Designing a nanobody against a DUF3791 domain-containing protein

The nanobody covered a mostly helical surface on its target, a DUF3791 domain-containing protein from Bacteroidales. That surface mixed aromatic and aliphatic side chains with charged aspartate, lysine and arginine residues.

Target sequence: MTREHVEYITAVIGTLSLMLGVSSSCIYNRINAAGIIDGYLVKCYDVLHTFSLEYVAQDIIDIMKRKGLEIC

Starting nanobody sequence: QVQLVESGGGSVQAGGSLRLSCAASGYTFDLVLVAWFRQAPGKGDERVAVILRVSGGTNYADSVKGRFTISQDNAKNTVYLQMNSLKPEDTALYYCASETLDSTSYGFDNWGQGTQVTVSS

In silico complex, binder last:
Amino acid sequence: MTREHVEYITAVIGTLSLMLGVSSSCIYNRINAAGIIDGYLVKCYDVLHTFSLEYVAQDIIDIMKRKGLEIC
Amino acid sequence: QVQLVESGGGSVQAGGSLRLSCAASGYTFDLVLVAWFRQAPGKGDERVAVILRVSGGTNYADSVKGRFTISQDNAKNTVYLQMNSLKPEDTALYYCASETLDSTSYGFDNWGQGTQVTVSS
């Protein structure tokens, strides 16, 4: 995992924390268990980083909801 | 497996419009991202539009912004590219690609064969 990927993941999780009012560690643990870190944010970095952080954060919320999973 | 089939290409005069379709079939539940690319003769691939399938977010290359619109019909598992105000430099093979969430491969998982768009002056 590159430095760019780590910084991006951190920014997305921070945005989720602000939007949802929950801890970053809880968000990381839940979305990582759903495969979103490696299977989406890292895999699709070249595409996703061209969107705003708010768009990507909202997209993750919607993906988790579609899978029947809660983010904290 | 997801399969992608493009349609809607053709020949049109500059200033004209076309609508391309990218029909997805197979296991589409985890399909999270669709992009339209184009390849002109002697040039590399250009990603012209992206849609985040679950949330509906969209993004465009500067070369097409304001002229092209990506949209979707989830009931038909189809993504569209509405191309307006076409220019000769838009001439290319247009193809769609997709990503699924549970992929074991790097990059886009699935690619269509493409549909030719030719814009004459």

Every structure here was modelled, and every effect on binding came from a calculation on the interface rather than an experiment. Residues are numbered sequentially along each chain, not by an antibody scheme. Each variant made one replacement in the parent, the best binder up to that point, and the replacement was carried forward only if the variant became the new parent.

Predicted binding dropped sharply with V50L, in CDR2. Like the valine, leucine lay against target Val47 and Phe51, but binder Arg47 lost its contact with Val47, and binder Arg47 and Asn59 lost their hydrogen bonds to the target backbone. The longer side chain may have pushed its neighbours out of position.

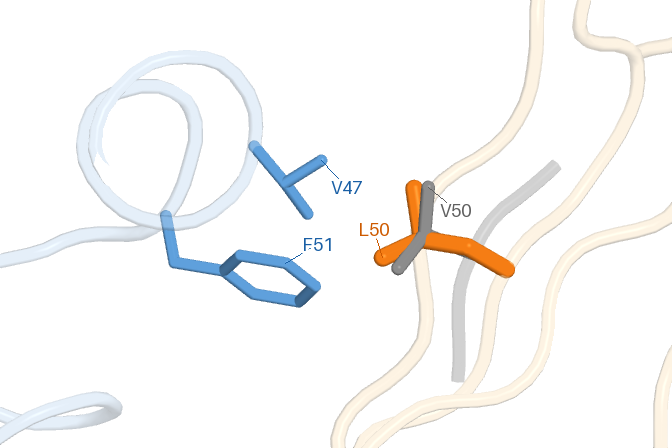
V50L beside target Val47 and Phe51, with the old side chain in gray, the new one in orange and target residues in blue. In every panel, a dashed line is a polar contact in that particular model; a bond that most other predictions lack is treated as absent in the text.

With L33M, in CDR1, the binder's modelled hold on the target loosened. Methionine kept the leucine's contacts with target Cys44 and Val47 and also reached Tyr40 and Leu48. Despite further gains nearby, binder Phe108 left target Val47 and binder Asn59 lost its bond to the backbone of target Thr50, so the extra reach seemed to cost something elsewhere.

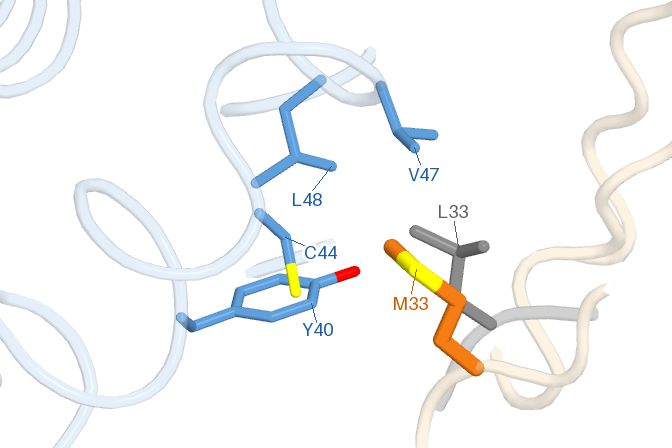
L33M with target Tyr40, Cys44, Val47 and Leu48.

L52H, in CDR2, was expected to weaken binding greatly. The leucine had rested against target Phe51 and Asp59. The variant could not be placed reliably on the target, leaving no new contacts to examine, although a polar ring may be a poor substitute for leucine beside Phe51.

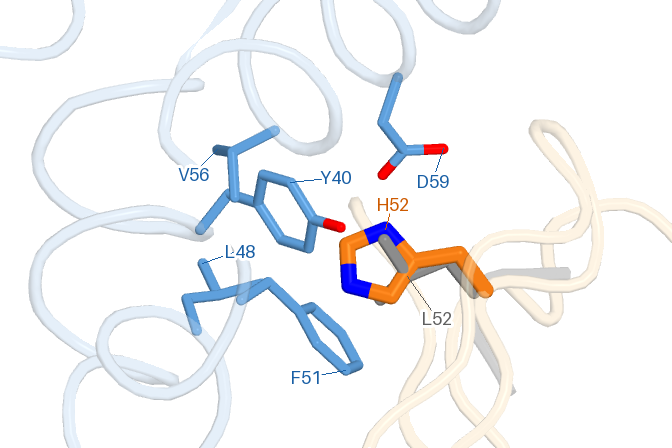
L52H with target Tyr40, Leu48, Phe51, Val56 and Asp59.

Computed binding rose with G57A, in CDR2, and this variant became the parent. Glycine had only grazed target Phe51, whereas alanine sat against both Phe51 and Tyr55. Binder Leu52 also gained target Leu48, while binder Leu33 lost Cys44. The added methyl group probably filled a small space beside the aromatic rings.

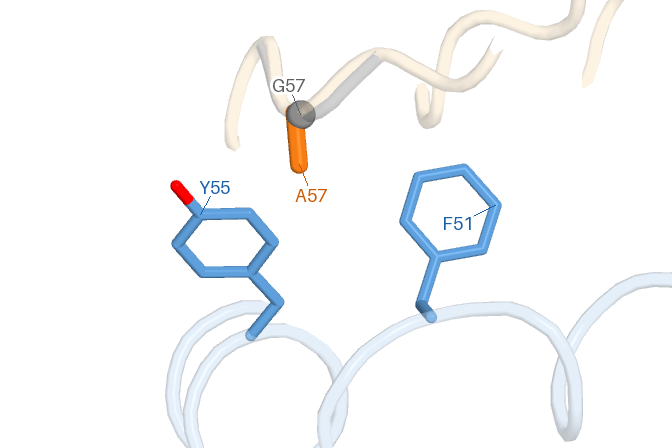
G57A with target Phe51 and Tyr55.

With L101S, in CDR3, the predicted hold loosened greatly. Leucine had nestled against target Ile36, Tyr40 and Lys67. Serine offered only a hydrogen bond to Lys67, and the backbone of binder Thr100 lost its bond to target Lys43. The new polar contact apparently could not replace the buried hydrophobic surface.

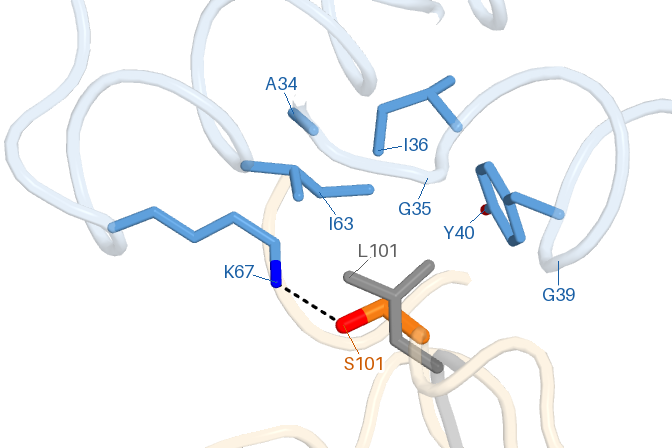
L101S among target residues including Ile36, Tyr40 and Lys67.

L101N, at the same position, was expected to weaken binding. Asparagine formed hydrogen bonds to target Lys67 and the backbone of Gly39, but gave up the leucine's nonpolar contacts. Both polar replacements therefore suggested that this site suited a hydrophobic side chain.

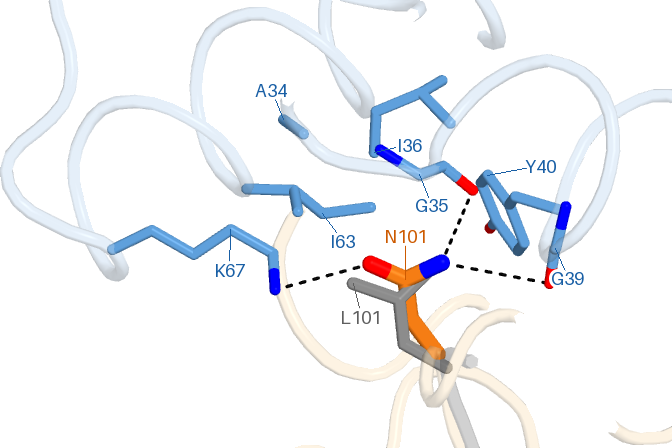
L101N among target residues including Ile36, Gly39, Tyr40 and Lys67.

Predicted binding stayed about level with S105R, in CDR3. Serine and arginine alike only brushed target Lys43, so the side chain probably mattered little in this parent. A hydrogen bond from the backbone of binder Phe29 to target Arg66 disappeared without evident cost.

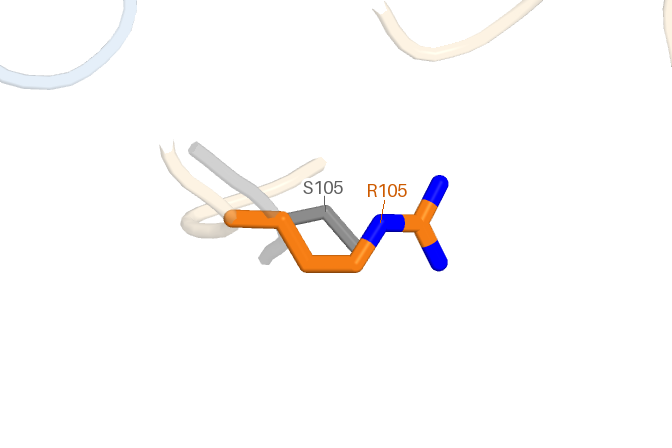
S105R, with no target residue near enough to be drawn.

With Y106P, in CDR3, the modelled hold was essentially unchanged. Tyrosine had made only glancing contact with target Lys43, and proline did the same. Tolerance of so different a residue suggested that this position carried little of the interface at that stage.

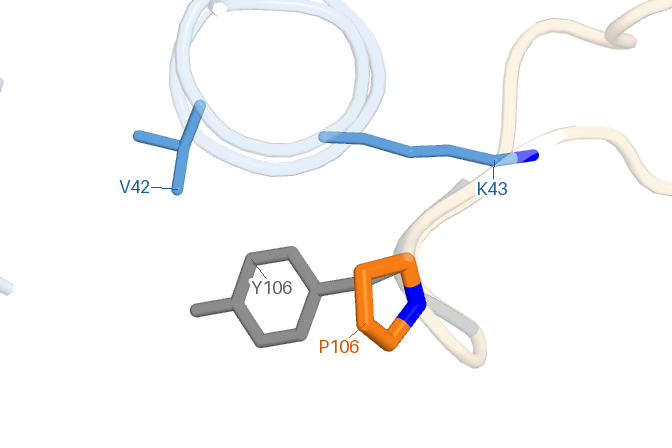
Y106P with target Val42 and Lys43.

S55A, in CDR2, was expected to weaken binding. Serine had lain against target Asp59 and hydrogen-bonded to it through both backbone and side chain. Alanine kept all but the side-chain bond, and binder Leu33 regained target Cys44. The missing hydroxyl, a good partner for a carboxylate, was the likely cause of the decline.

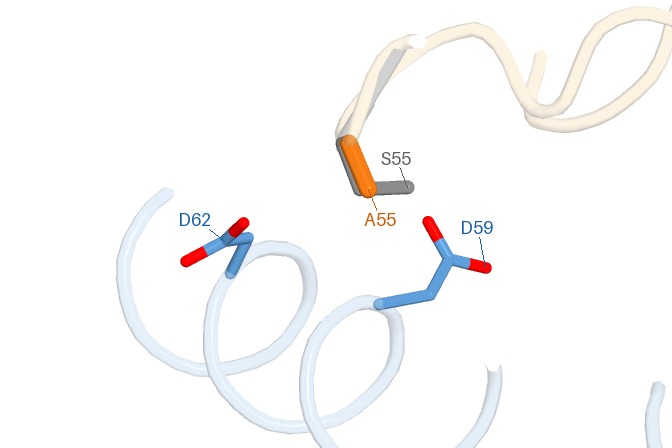
S55A with target Asp59 and Asp62.

Computed binding remained roughly level with G107R, in CDR3. Glycine had scarcely met target Lys43, while arginine reached Asp46 and formed a salt bridge with it. The backbone of binder Asp102 also gained a bond to Lys43. The cost of ordering and desolvating a long, charged side chain may have cancelled these gains.

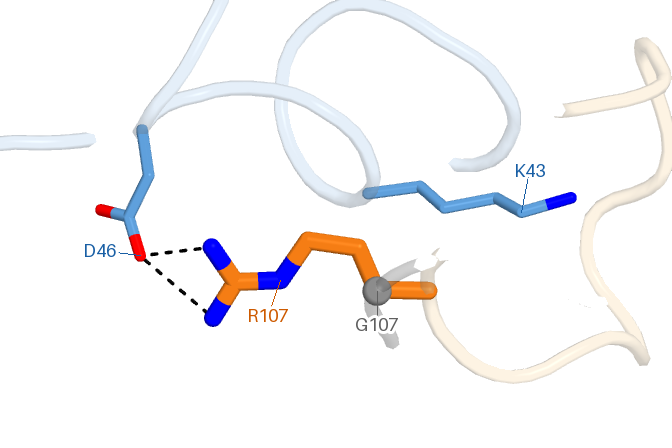
G107R with target Lys43 and Asp46.

With L33F, in CDR1, the predicted hold loosened. The parent's leucine touched target Val47, and phenylalanine added Tyr40 and Cys44. Binder Ser105 gained a backbone bond to target Lys43, but binder Leu52 lost target Leu48. As with methionine, a larger residue here seemed to extend its own reach while disturbing its neighbours.

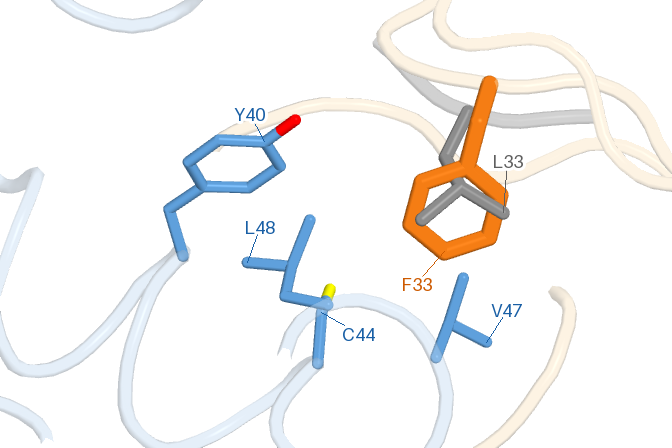
L33F with target Tyr40, Cys44, Val47 and Leu48.

Y106V, in CDR3, was expected to leave binding much as it was. The tyrosine's faint contact with target Lys43 gave way to no persistent contact at all, while binder Leu33 regained target Cys44. Like proline, valine suggested that this parent depended little on the tyrosine ring.

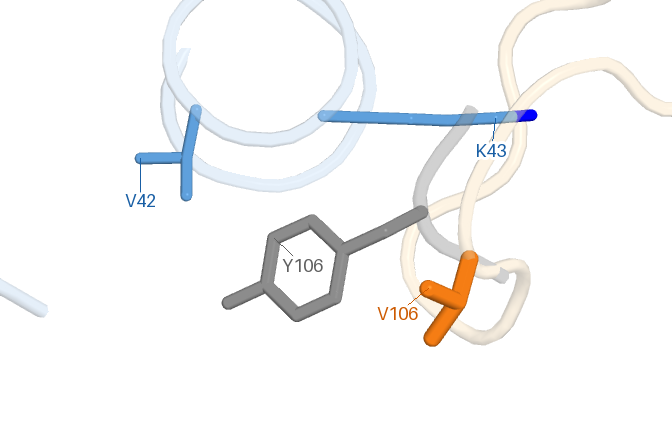
Y106V with target Val42 and Lys43.

Modelled binding stayed about level with S103G, in CDR3. Serine had skimmed target Gly39, and glycine lightly met Asp38 and Gly39. With such marginal contact, there was probably little to lose by removing the side chain.

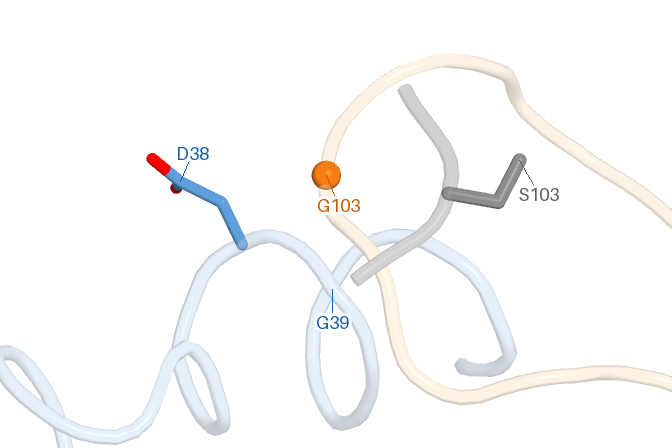
S103G with target Asp38 and Gly39, the old binder laid onto the new pose.

With E99M, in CDR3, the predicted hold tightened, and this variant became the parent, retaining G57A. Methionine kept the glutamate's contact with target Cys44 but gave up its salt bridge to Lys43. Binder Asp102 now paired with that lysine and made a backbone-to-backbone hydrogen bond with target Gly39, while binder Leu101 traded Lys67 for Gly39. The benefit may have come from a resettled loop, with a nonpolar residue beside Cys44 and the lysine's charge still satisfied.

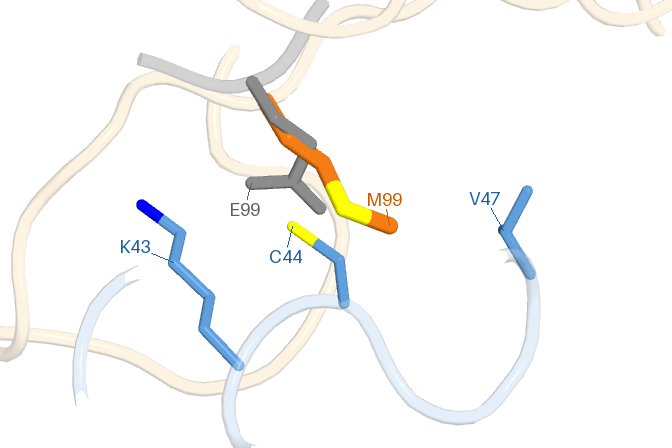
E99M with target Lys43, Cys44 and Val47.

S55N, in CDR2, was expected to weaken binding greatly. Asparagine stayed against target Asp59 and kept the backbone bond to it, but its side chain bonded to the backbone of target Tyr55 instead. Together with S55A, this pointed to the value of the serine hydroxyl's bond to Asp59, though the contacts did not explain why asparagine cost more.

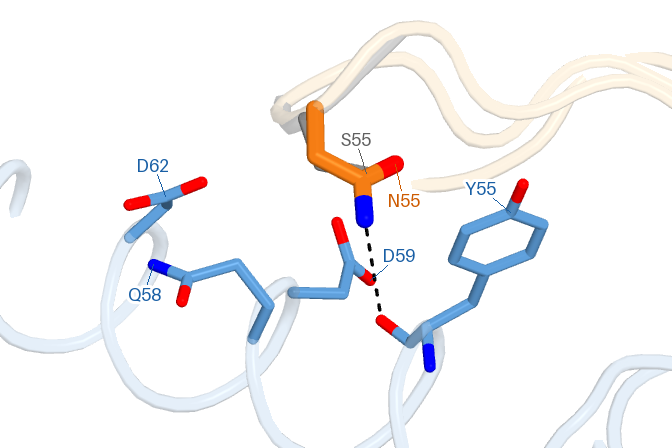
S55N with target Tyr55, Gln58, Asp59 and Asp62.

Computed binding dropped with G107A, in CDR3. In this parent, the glycine backbone was hydrogen-bonded to the backbone of target Lys43, which alanine only grazed. Binder Ser103 also lost target Asp38, and binder Tyr106 lost its contact with His5 and its bond to Asp46. Arginine had been tolerated here before E99M, so the loop may have come to need glycine's flexibility only in its newer arrangement.

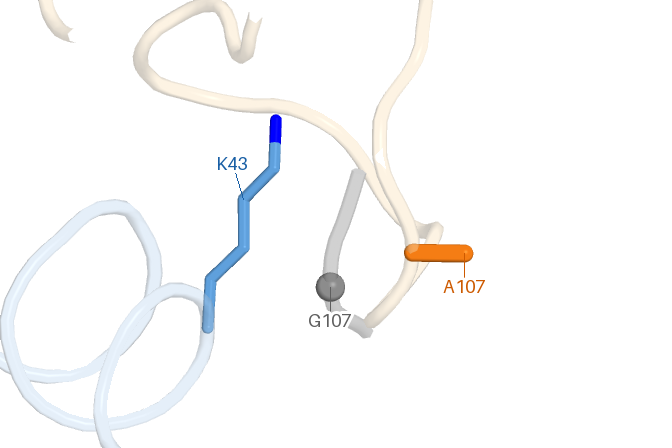
G107A with target Lys43.

With L52G, in CDR2, the modelled hold loosened greatly. Leucine had fitted against target Leu48, Phe51 and Asp59, whereas glycine made no lasting contact. In CDR3, binder Leu101 lost target Ile36 and Gly39, and binder Asp102 lost its bond to Gly39. Removing the leucine probably left a cavity and unsettled the wider interface.

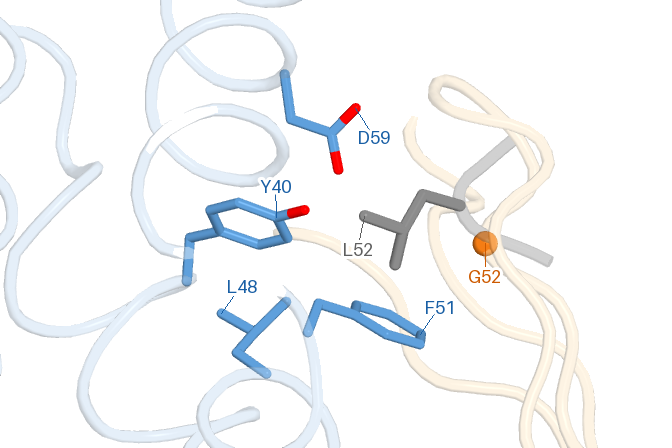
L52G with target Tyr40, Leu48, Phe51 and Asp59.

V54A, in CDR2, was expected to improve binding, and this variant became the parent. Alanine kept the valine's contacts with target Asp62 and Ile63, and binder Leu33 regained target Cys44. A smaller side chain may have let the binder seat more closely, but the local contacts did not reveal the reason.

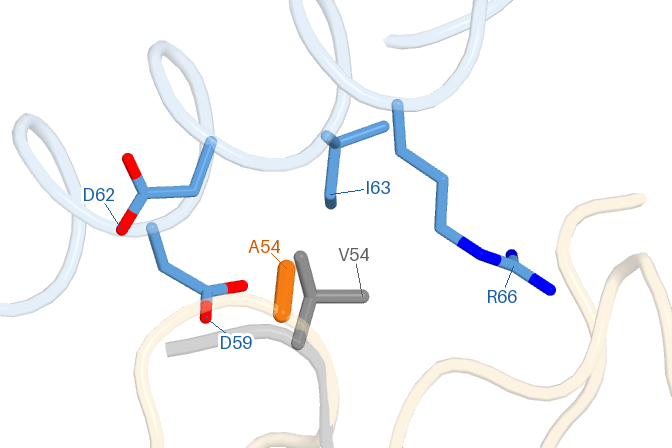
V54A with target Asp59, Asp62, Ile63 and Arg66.

The best design overall combined V54A, G57A and E99M. Its predicted binding was far better than that of the starting nanobody, and its interface was modelled with confidence.

Final nanobody sequence: QVQLVESGGGSVQAGGSLRLSCAASGYTFDLVLVAWFRQAPGKGDERVAVILRASGATNYADSVKGRFTISQDNAKNTVYLQMNSLKPEDTALYYCASMTLDSTSYGFDNWGQGTQVTVSS

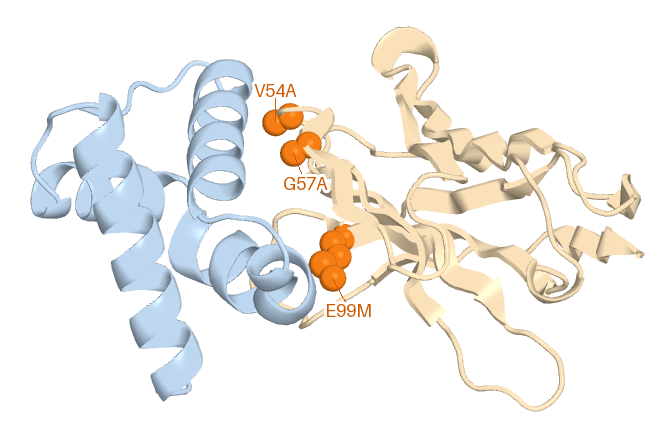
The whole final complex, with the target in pale blue, the binder in pale orange and side chains that differ from the start as orange spheres.

The predictions favored a closely fitted hydrophobic center, with binder Leu33, Val50 and Leu52 covering target Cys44, Val47, Leu48 and Phe51, and binder Leu101 against target Ile36 and Tyr40. In CDR2 they favored small residues: alanine at 54 beside target Asp62 and Ile63, alanine at 57 against Phe51 and Tyr55, and serine at 55 to bond with Asp59. In CDR3 they favored methionine at 99 beside target Cys44 and, with it, glycine at 107, while binder Thr100 and Asp109 provided polar partners for target Lys43.

Binder positions 103, 105 and 106 tolerated the replacements tried, but those preceded E99M, and all three engaged the target in the final model, so that freedom may not have lasted. The changes to avoid, by these predictions, were added bulk at 33 or 50, histidine or glycine at 52, small polar residues at 101, and loss of the hydroxyl at 55.